Antibody mutations against an Acidobacteriota cupin protein

The target was a cupin type-2 domain-containing protein from an Acidobacteriota bacterium: MSAARLERWDPKDGPPTEKRMMGLMEAEGYEVAVYAYREGTAFPPHEHSQAKCDGVLEGVLRITVGSESWDLGAGDRLYLPAGARHSAQVVGAKTVVSLDGTRW

The starting antibody Fv, numbered sequentially along each of its heavy and light chains, was: VH: EVQLVQSGAEVKKPGESLKISCKGSGYDFTDYYIGWVRQMPGKGLEWMGIIRPKKSRTRYSPSFQGQVTISADKSISTAYLQWSSLKASDTAMYYCARMTYSHEAFDFWGQGTLVTVSS VL: DIQMTQSPSSLSASVGDRVTITCRASQSILIALNWYQQKPGKAPKLLIYAADNLQSGVPSRFSGSGSGTDFTLTISSLQPEDFATYYCQQNYNFRGTFGQGTKVEVK

All structures and changes in binding described here came from prediction, not from measurement.

The first mutant combined heavy E104G and light N91D. Heavy Glu104, in CDR-H3, had hydrogen-bonded to target Tyr35, which light Asn91 only grazed. The pair was computed to be strongly unfavorable, and the starting design remained the reference. No reliable pose emerged; a more flexible loop or a new charge near the tyrosine might have been responsible.

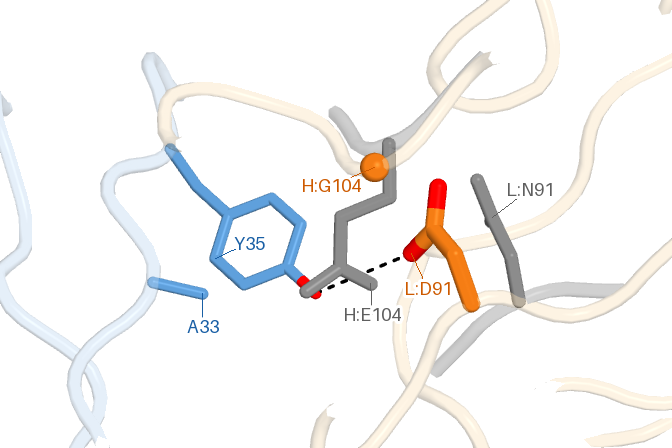
Heavy E104G and light N91D near target Ala33 and Tyr35, with old side chains gray, new ones orange and target residues blue. These views use one predicted model apiece and draw its polar contacts as dashes; the text follows the consensus of the predictions, so the two can differ.

Light Y92S and N93F altered CDR-L3. Tyr92 had packed against target Tyr35 and His48 and hydrogen-bonded to Asp100, while Asn93 bonded to target Tyr35, Lys52 and Thr102. The predicted effect was strongly negative. The antibody could not be placed with confidence, perhaps because serine lacked the reach of tyrosine and phenylalanine lacked the polar groups of asparagine.

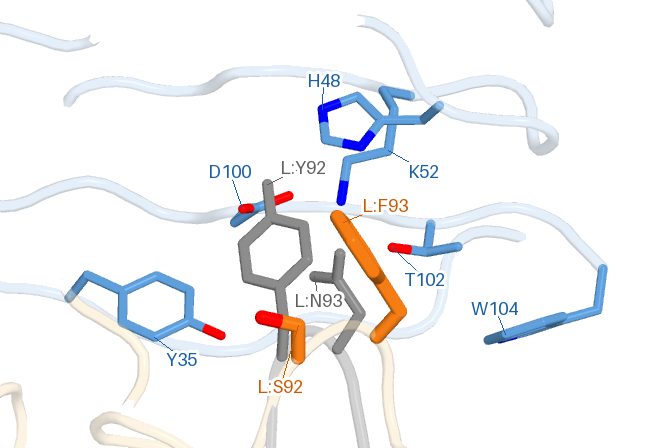
Light Y92S and N93F with target Tyr35, His48, Lys52, Asp100 and Thr102.

Heavy R57Y and Y101W came next. Arg57, in CDR-H2, had brushed target Glu26 and Glu31; Tyr101 had hydrogen-bonded to target Glu18 and rested on Val34. This mutant was computed to be very unfavorable. It gave no dependable pose, and losing a positive charge and a hydroxyl contact beside an acidic surface may have contributed.

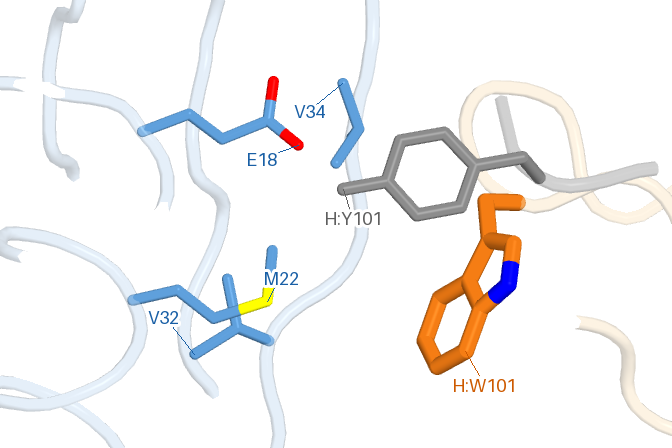
Heavy Y101W, laid onto the earlier design's pose, near target Glu18, Met22 and Val34.

Heavy Y101R was paired with heavy H103Y. Tyr101 had contacted target Glu18 and Val34, and His103 had lain along the target strand from Val34 to Ala36. The predicted effect was positive, and this mutant became the reference. Arg101 formed a salt bridge with target Glu26 and packed on Met22, Tyr103 packed on target Tyr35, and both made backbone hydrogen bonds with Val34. Heavy Arg52 and Arg57 replaced Arg59 as partners of target Glu31. Better charge matching and strand pairing plausibly helped, though neither mutation was tested alone.

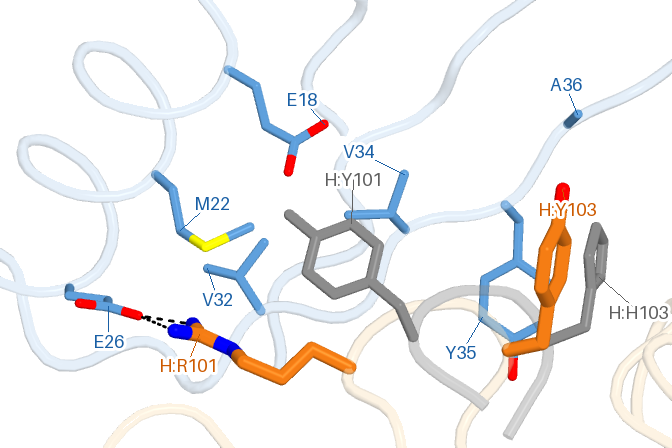
Heavy Y101R and H103Y with target Glu18, Met22, Glu26, Val34 and Tyr35.

In light L30Y with D52E, the original Leu30 of CDR-L1 had packed on target Phe43 and His46, and Asp52 of CDR-L2 had formed a salt bridge with target Arg38. The combination was computed to be highly unfavorable. Yet Glu52 kept the bridge, and Tyr30 added packing on target Tyr37 and hydrogen bonds to His46 and His86. These contacts did not explain the loss.

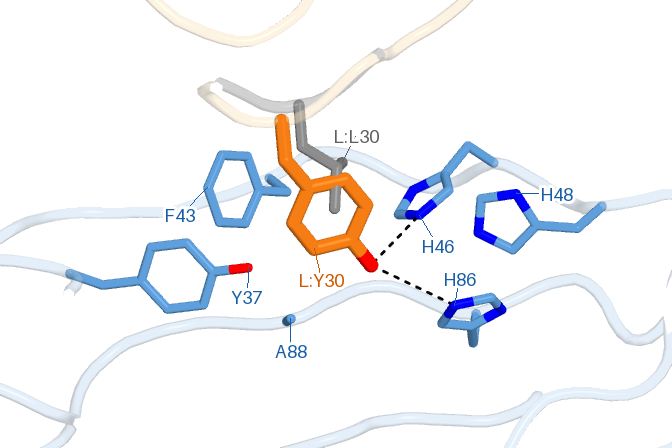
Light L30Y with target Tyr37, Phe43, His46 and His86.

Heavy Y103M and light F94R replaced two rings. Tyr103 had packed on target Tyr35, and Phe94 had covered target Glu31 to Ala33 and Trp104. The predicted effect was sharply negative. No trustworthy pose was found, possibly because flexible side chains fitted these surfaces less well than flat rings.

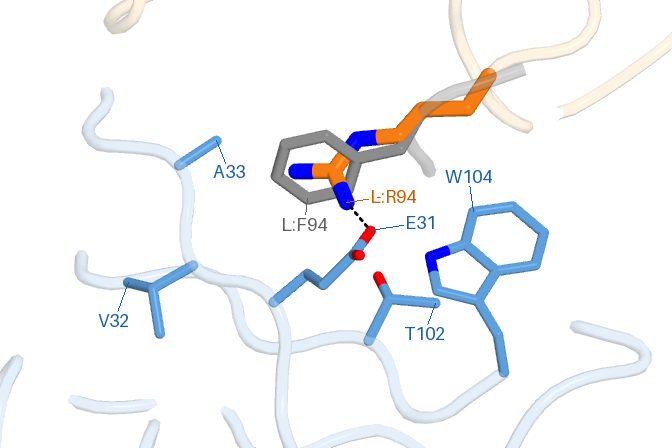
Light F94R with target Glu31, Val32, Ala33 and Trp104.

Heavy S102Y came with light A32G. Ser102 had scarcely reached target Val34, whereas Ala32 had packed on target Tyr35. The pair was computed to be strongly favorable and was carried forward as the reference. Tyr102 packed on target Val34 and Glu18 and hydrogen-bonded to the latter. Gly32 nearly lost touch with target Tyr35, while heavy Glu104 gained packing there. The tyrosine probably filled unused space, although the glycine may also have helped.

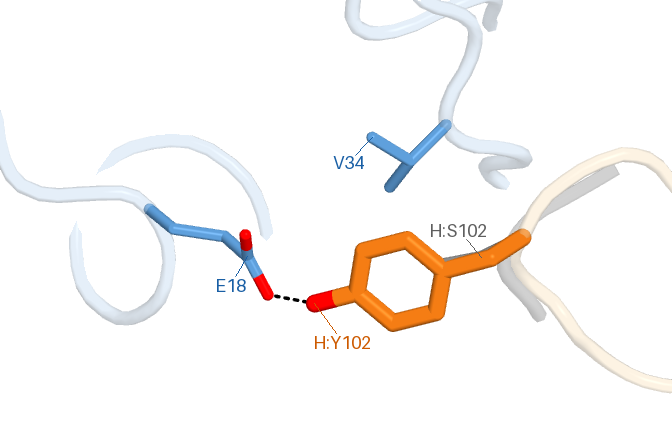
Heavy S102Y with target Glu18 and Val34.

Heavy Y102F removed the hydroxyl that had bonded to target Glu18, and light G32R replaced the glycine skimming target Tyr35. Their predicted effect was strongly negative. Phe102 kept the packing without the hydrogen bond, while Arg32 contacted target Tyr35 and Tyr37 and formed a salt bridge with Asp100. The cost of burying a large charged residue might have outweighed those gains, but the two mutations could not be separated.

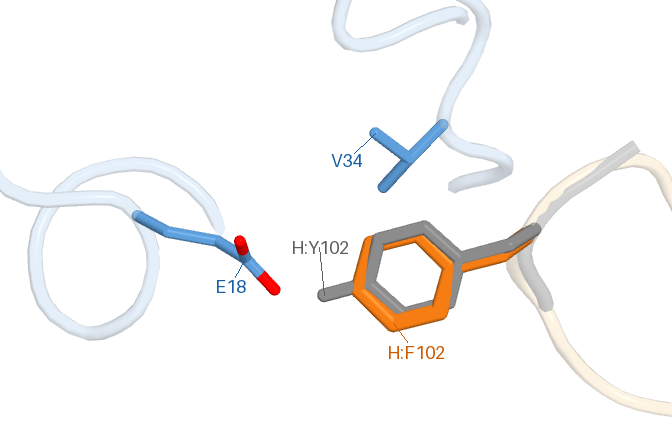
Heavy Y102F with target Glu18 and Val34.

Heavy Y102S and E104R changed the tyrosine lying on target Glu18 and Val34 and the glutamate touching target Ala33 and Tyr35. This was computed to be highly unfavorable. Ser102 made little contact, and Arg104 bonded to the backbone of target Glu31. Heavy Arg101 and Tyr103 both lost their backbone bonds to target Val34, suggesting that the loop had been pulled off the strand.

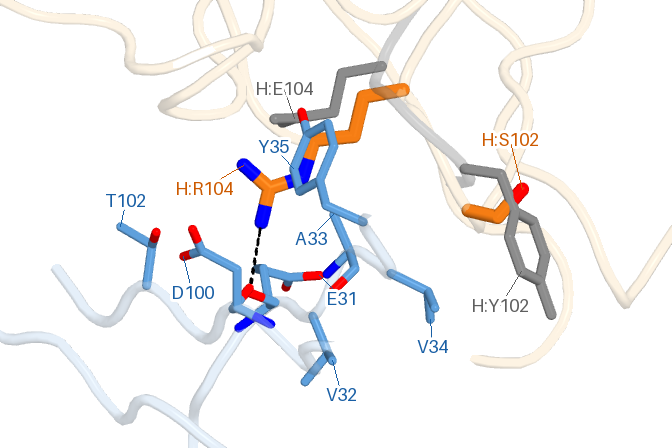
Heavy Y102S and E104R with target Glu31, Ala33, Val34 and Tyr35.

Heavy Y102R again replaced the ring on target Glu18 and Val34, this time with light S28A, whose serine had lightly touched target His46. The predicted effect was very negative. Arg102 formed a salt bridge with target Glu18 and still packed on Val34, while Ala28 had no stable contact. Heavy Glu104 lost its packing on target Tyr35. Complementary charge was apparently not enough in this combination.

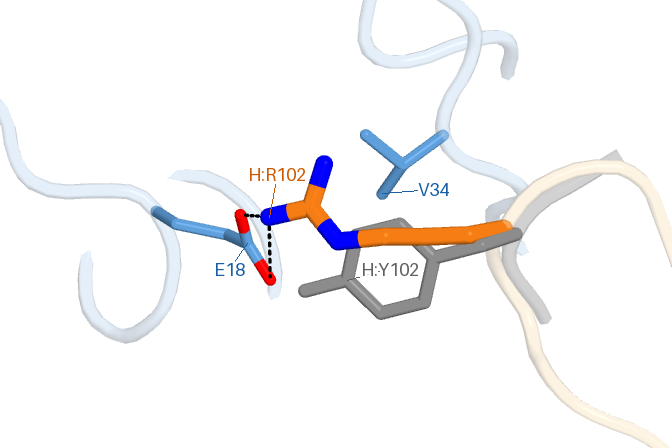
Heavy Y102R with target Glu18 and Val34.

Light D52E and F94I altered the aspartate paired with target Arg38 and the ring spanning target Glu31 to Ala33, Thr102 and Trp104. The mutant was computed to be strongly unfavorable. Its pose was uncertain. Branched isoleucine may have covered too little of that surface, though the longer acid had also appeared in an earlier unfavorable pair.

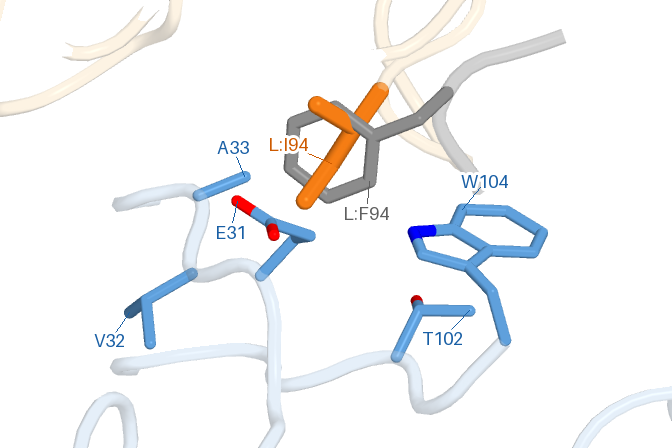
Light F94I with target Glu31, Val32, Ala33, Thr102 and Trp104.

Heavy Y102S was then combined with light S28A, changing the residues at target Glu18 and Val34 and beside target His46. A large negative effect was predicted. Neither new residue made appreciable contact, and heavy Glu104 again lost its packing on target Tyr35. Since the light serine had touched so little, the missing tyrosine seemed the likelier cause.

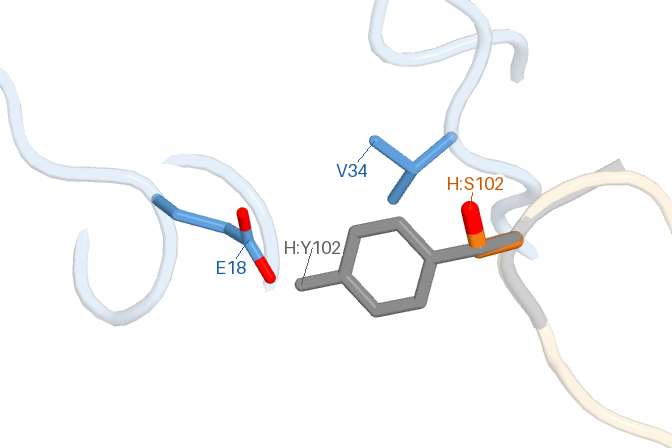
Heavy Y102S with target Glu18 and Val34.

Heavy Y103L was made alone. Tyr103 had packed on target Tyr35 and hydrogen-bonded to the backbone at Val34 and Ala36. The mutation was computed to be very unfavorable. No reliable pose remained, so this side chain mattered in its own right. Histidine and tyrosine had both given stable models, unlike leucine and methionine, which suggested a preference for a flat ring with a polar group.

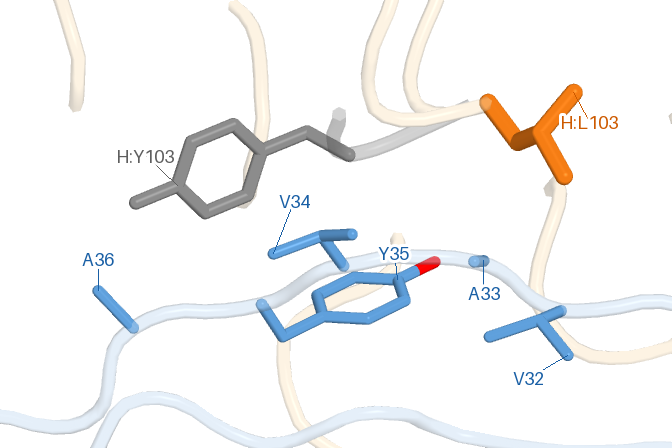
Heavy Y103L, laid onto the earlier design's pose, near target Val34, Tyr35 and Ala36.

Heavy R101E reversed the charge paired with target Glu26, while light F94M replaced the ring over target Glu31 to Ala33. The predicted effect was strongly negative. The complex could not be modelled confidently. Repulsion between glutamates was a plausible cause, as was the loss of the ring.

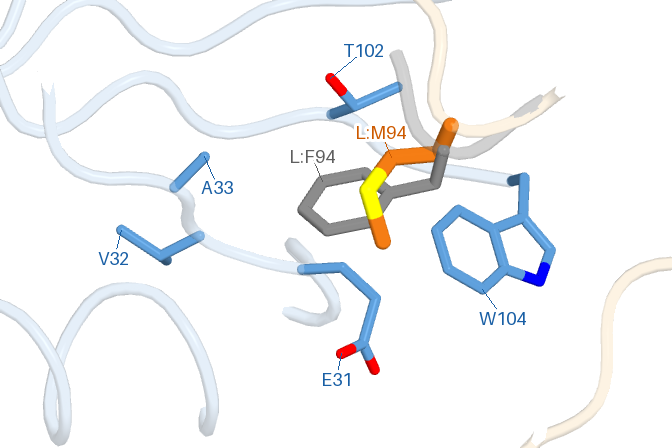
Light F94M, laid onto the earlier design's pose, near target Glu31, Val32, Ala33 and Trp104.

Heavy Y102S, at target Glu18 and Val34, was next joined by light N93G, whose asparagine had hydrogen-bonded to target His48, Lys52 and Thr102. Together they were computed to be highly unfavorable. Both small residues made only glancing contact. Light Tyr92 picked up bonds to target Lys52 and Asp100, which apparently could not make up for the two trimmed side chains.

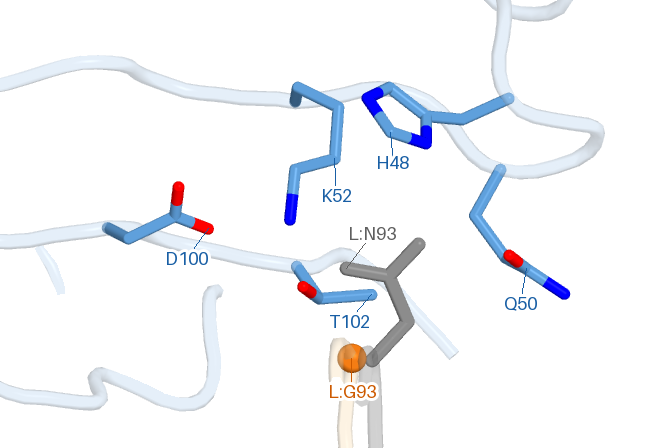
Light N93G with target His48, Lys52 and Thr102.

Heavy R57K and Y102M replaced an arginine paired with target Glu31 and the tyrosine on target Glu18 and Val34. The predicted effect was about neutral, and the reference was retained. Lys57 preserved the salt bridge, and Met102 packed on target Val34 without contacting Glu18. The hydrogen bond to Glu18 therefore seemed dispensable here, and nonpolar bulk against Val34 may have mattered more.

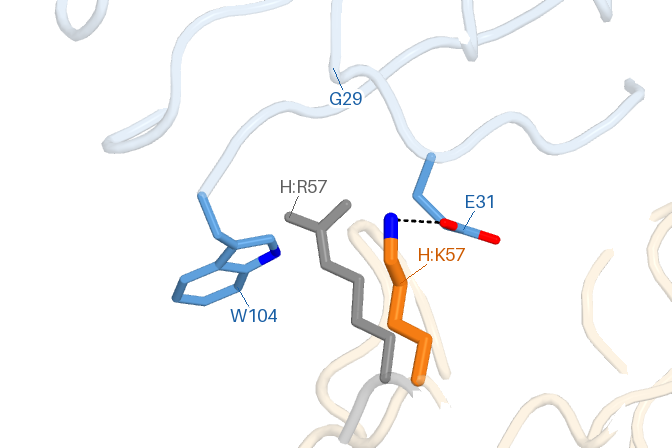
Heavy R57K with target Glu31 and Trp104.

Heavy E104N was tested by itself. Glu104 had packed on target Ala33 and Tyr35 and hydrogen-bonded to the tyrosine. The change was computed to be favorable, making this mutant the reference. Asn104 hardly touched either residue, but light Gln27 gained a bond to target Ser49 and light Leu30 reached target His48. Heavy Arg59 took over target Glu31 from Arg52 and Arg57. Removing a negative charge near an acidic surface may have been worth more than the lost hydrogen bond.

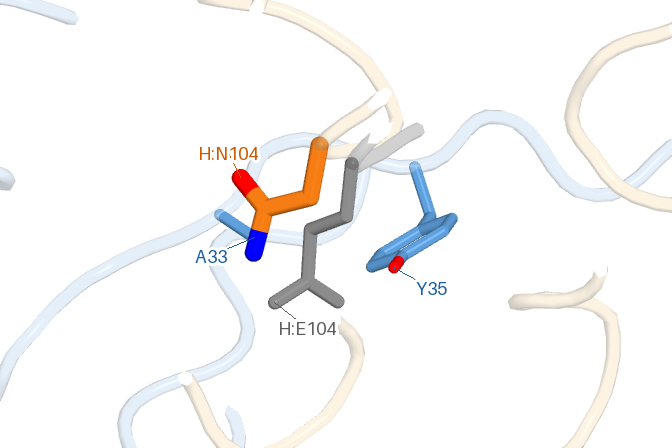
Heavy E104N with target Ala33 and Tyr35.

The best design overall carried heavy Y101R, S102Y, H103Y and E104N with light A32G. It was predicted to bind far better than the starting antibody, with a confidently modelled interface. Its sequence was: VH: EVQLVQSGAEVKKPGESLKISCKGSGYDFTDYYIGWVRQMPGKGLEWMGIIRPKKSRTRYSPSFQGQVTISADKSISTAYLQWSSLKASDTAMYYCARMTRYYNAFDFWGQGTLVTVSS VL: DIQMTQSPSSLSASVGDRVTITCRASQSILIGLNWYQQKPGKAPKLLIYAADNLQSGVPSRFSGSGSGTDFTLTISSLQPEDFATYYCQQNYNFRGTFGQGTKVEVK

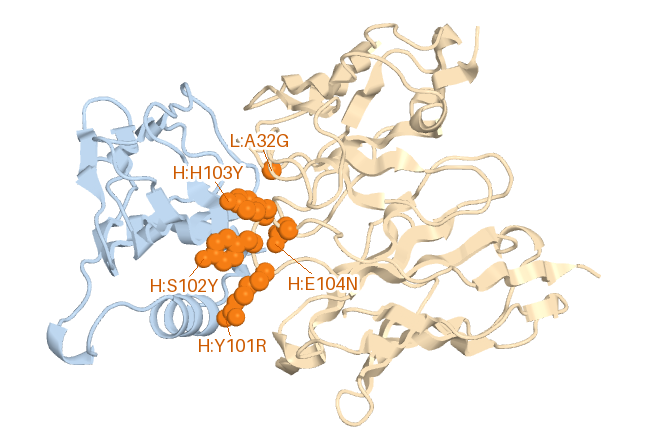
The whole final complex, with the target pale blue, the antibody pale orange and side chains that differ from the start as orange spheres.

The predictions favored a binder gripping the target strand from Glu31 to Tyr37. Heavy position 103 suited tyrosine, pairing its backbone with target Val34 and packing on Tyr35. Heavy 102 suited tyrosine or methionine against Val34, and heavy 104 preferred neutral asparagine to glutamate. Target Glu26 and Glu31 appeared to call for positive partners, supplied in the final model by heavy Arg52 and Arg59; heavy Arg101 arrived in a favorable pair but did not keep its salt bridge there.

On the light chain, the favored designs kept Leu30 and Ile31 against target Phe43, Asp52 opposite target Arg38, a small residue at 32, and Tyr92, Asn93 and Phe94 over the neighboring strands, although the evidence came from paired mutations. The predictions argued most directly against leucine at heavy 103. Less directly, they disfavored returning heavy 102 to serine, placing an acid at heavy 101, removing the light Phe94 ring, or installing larger side chains merely because they added contacts.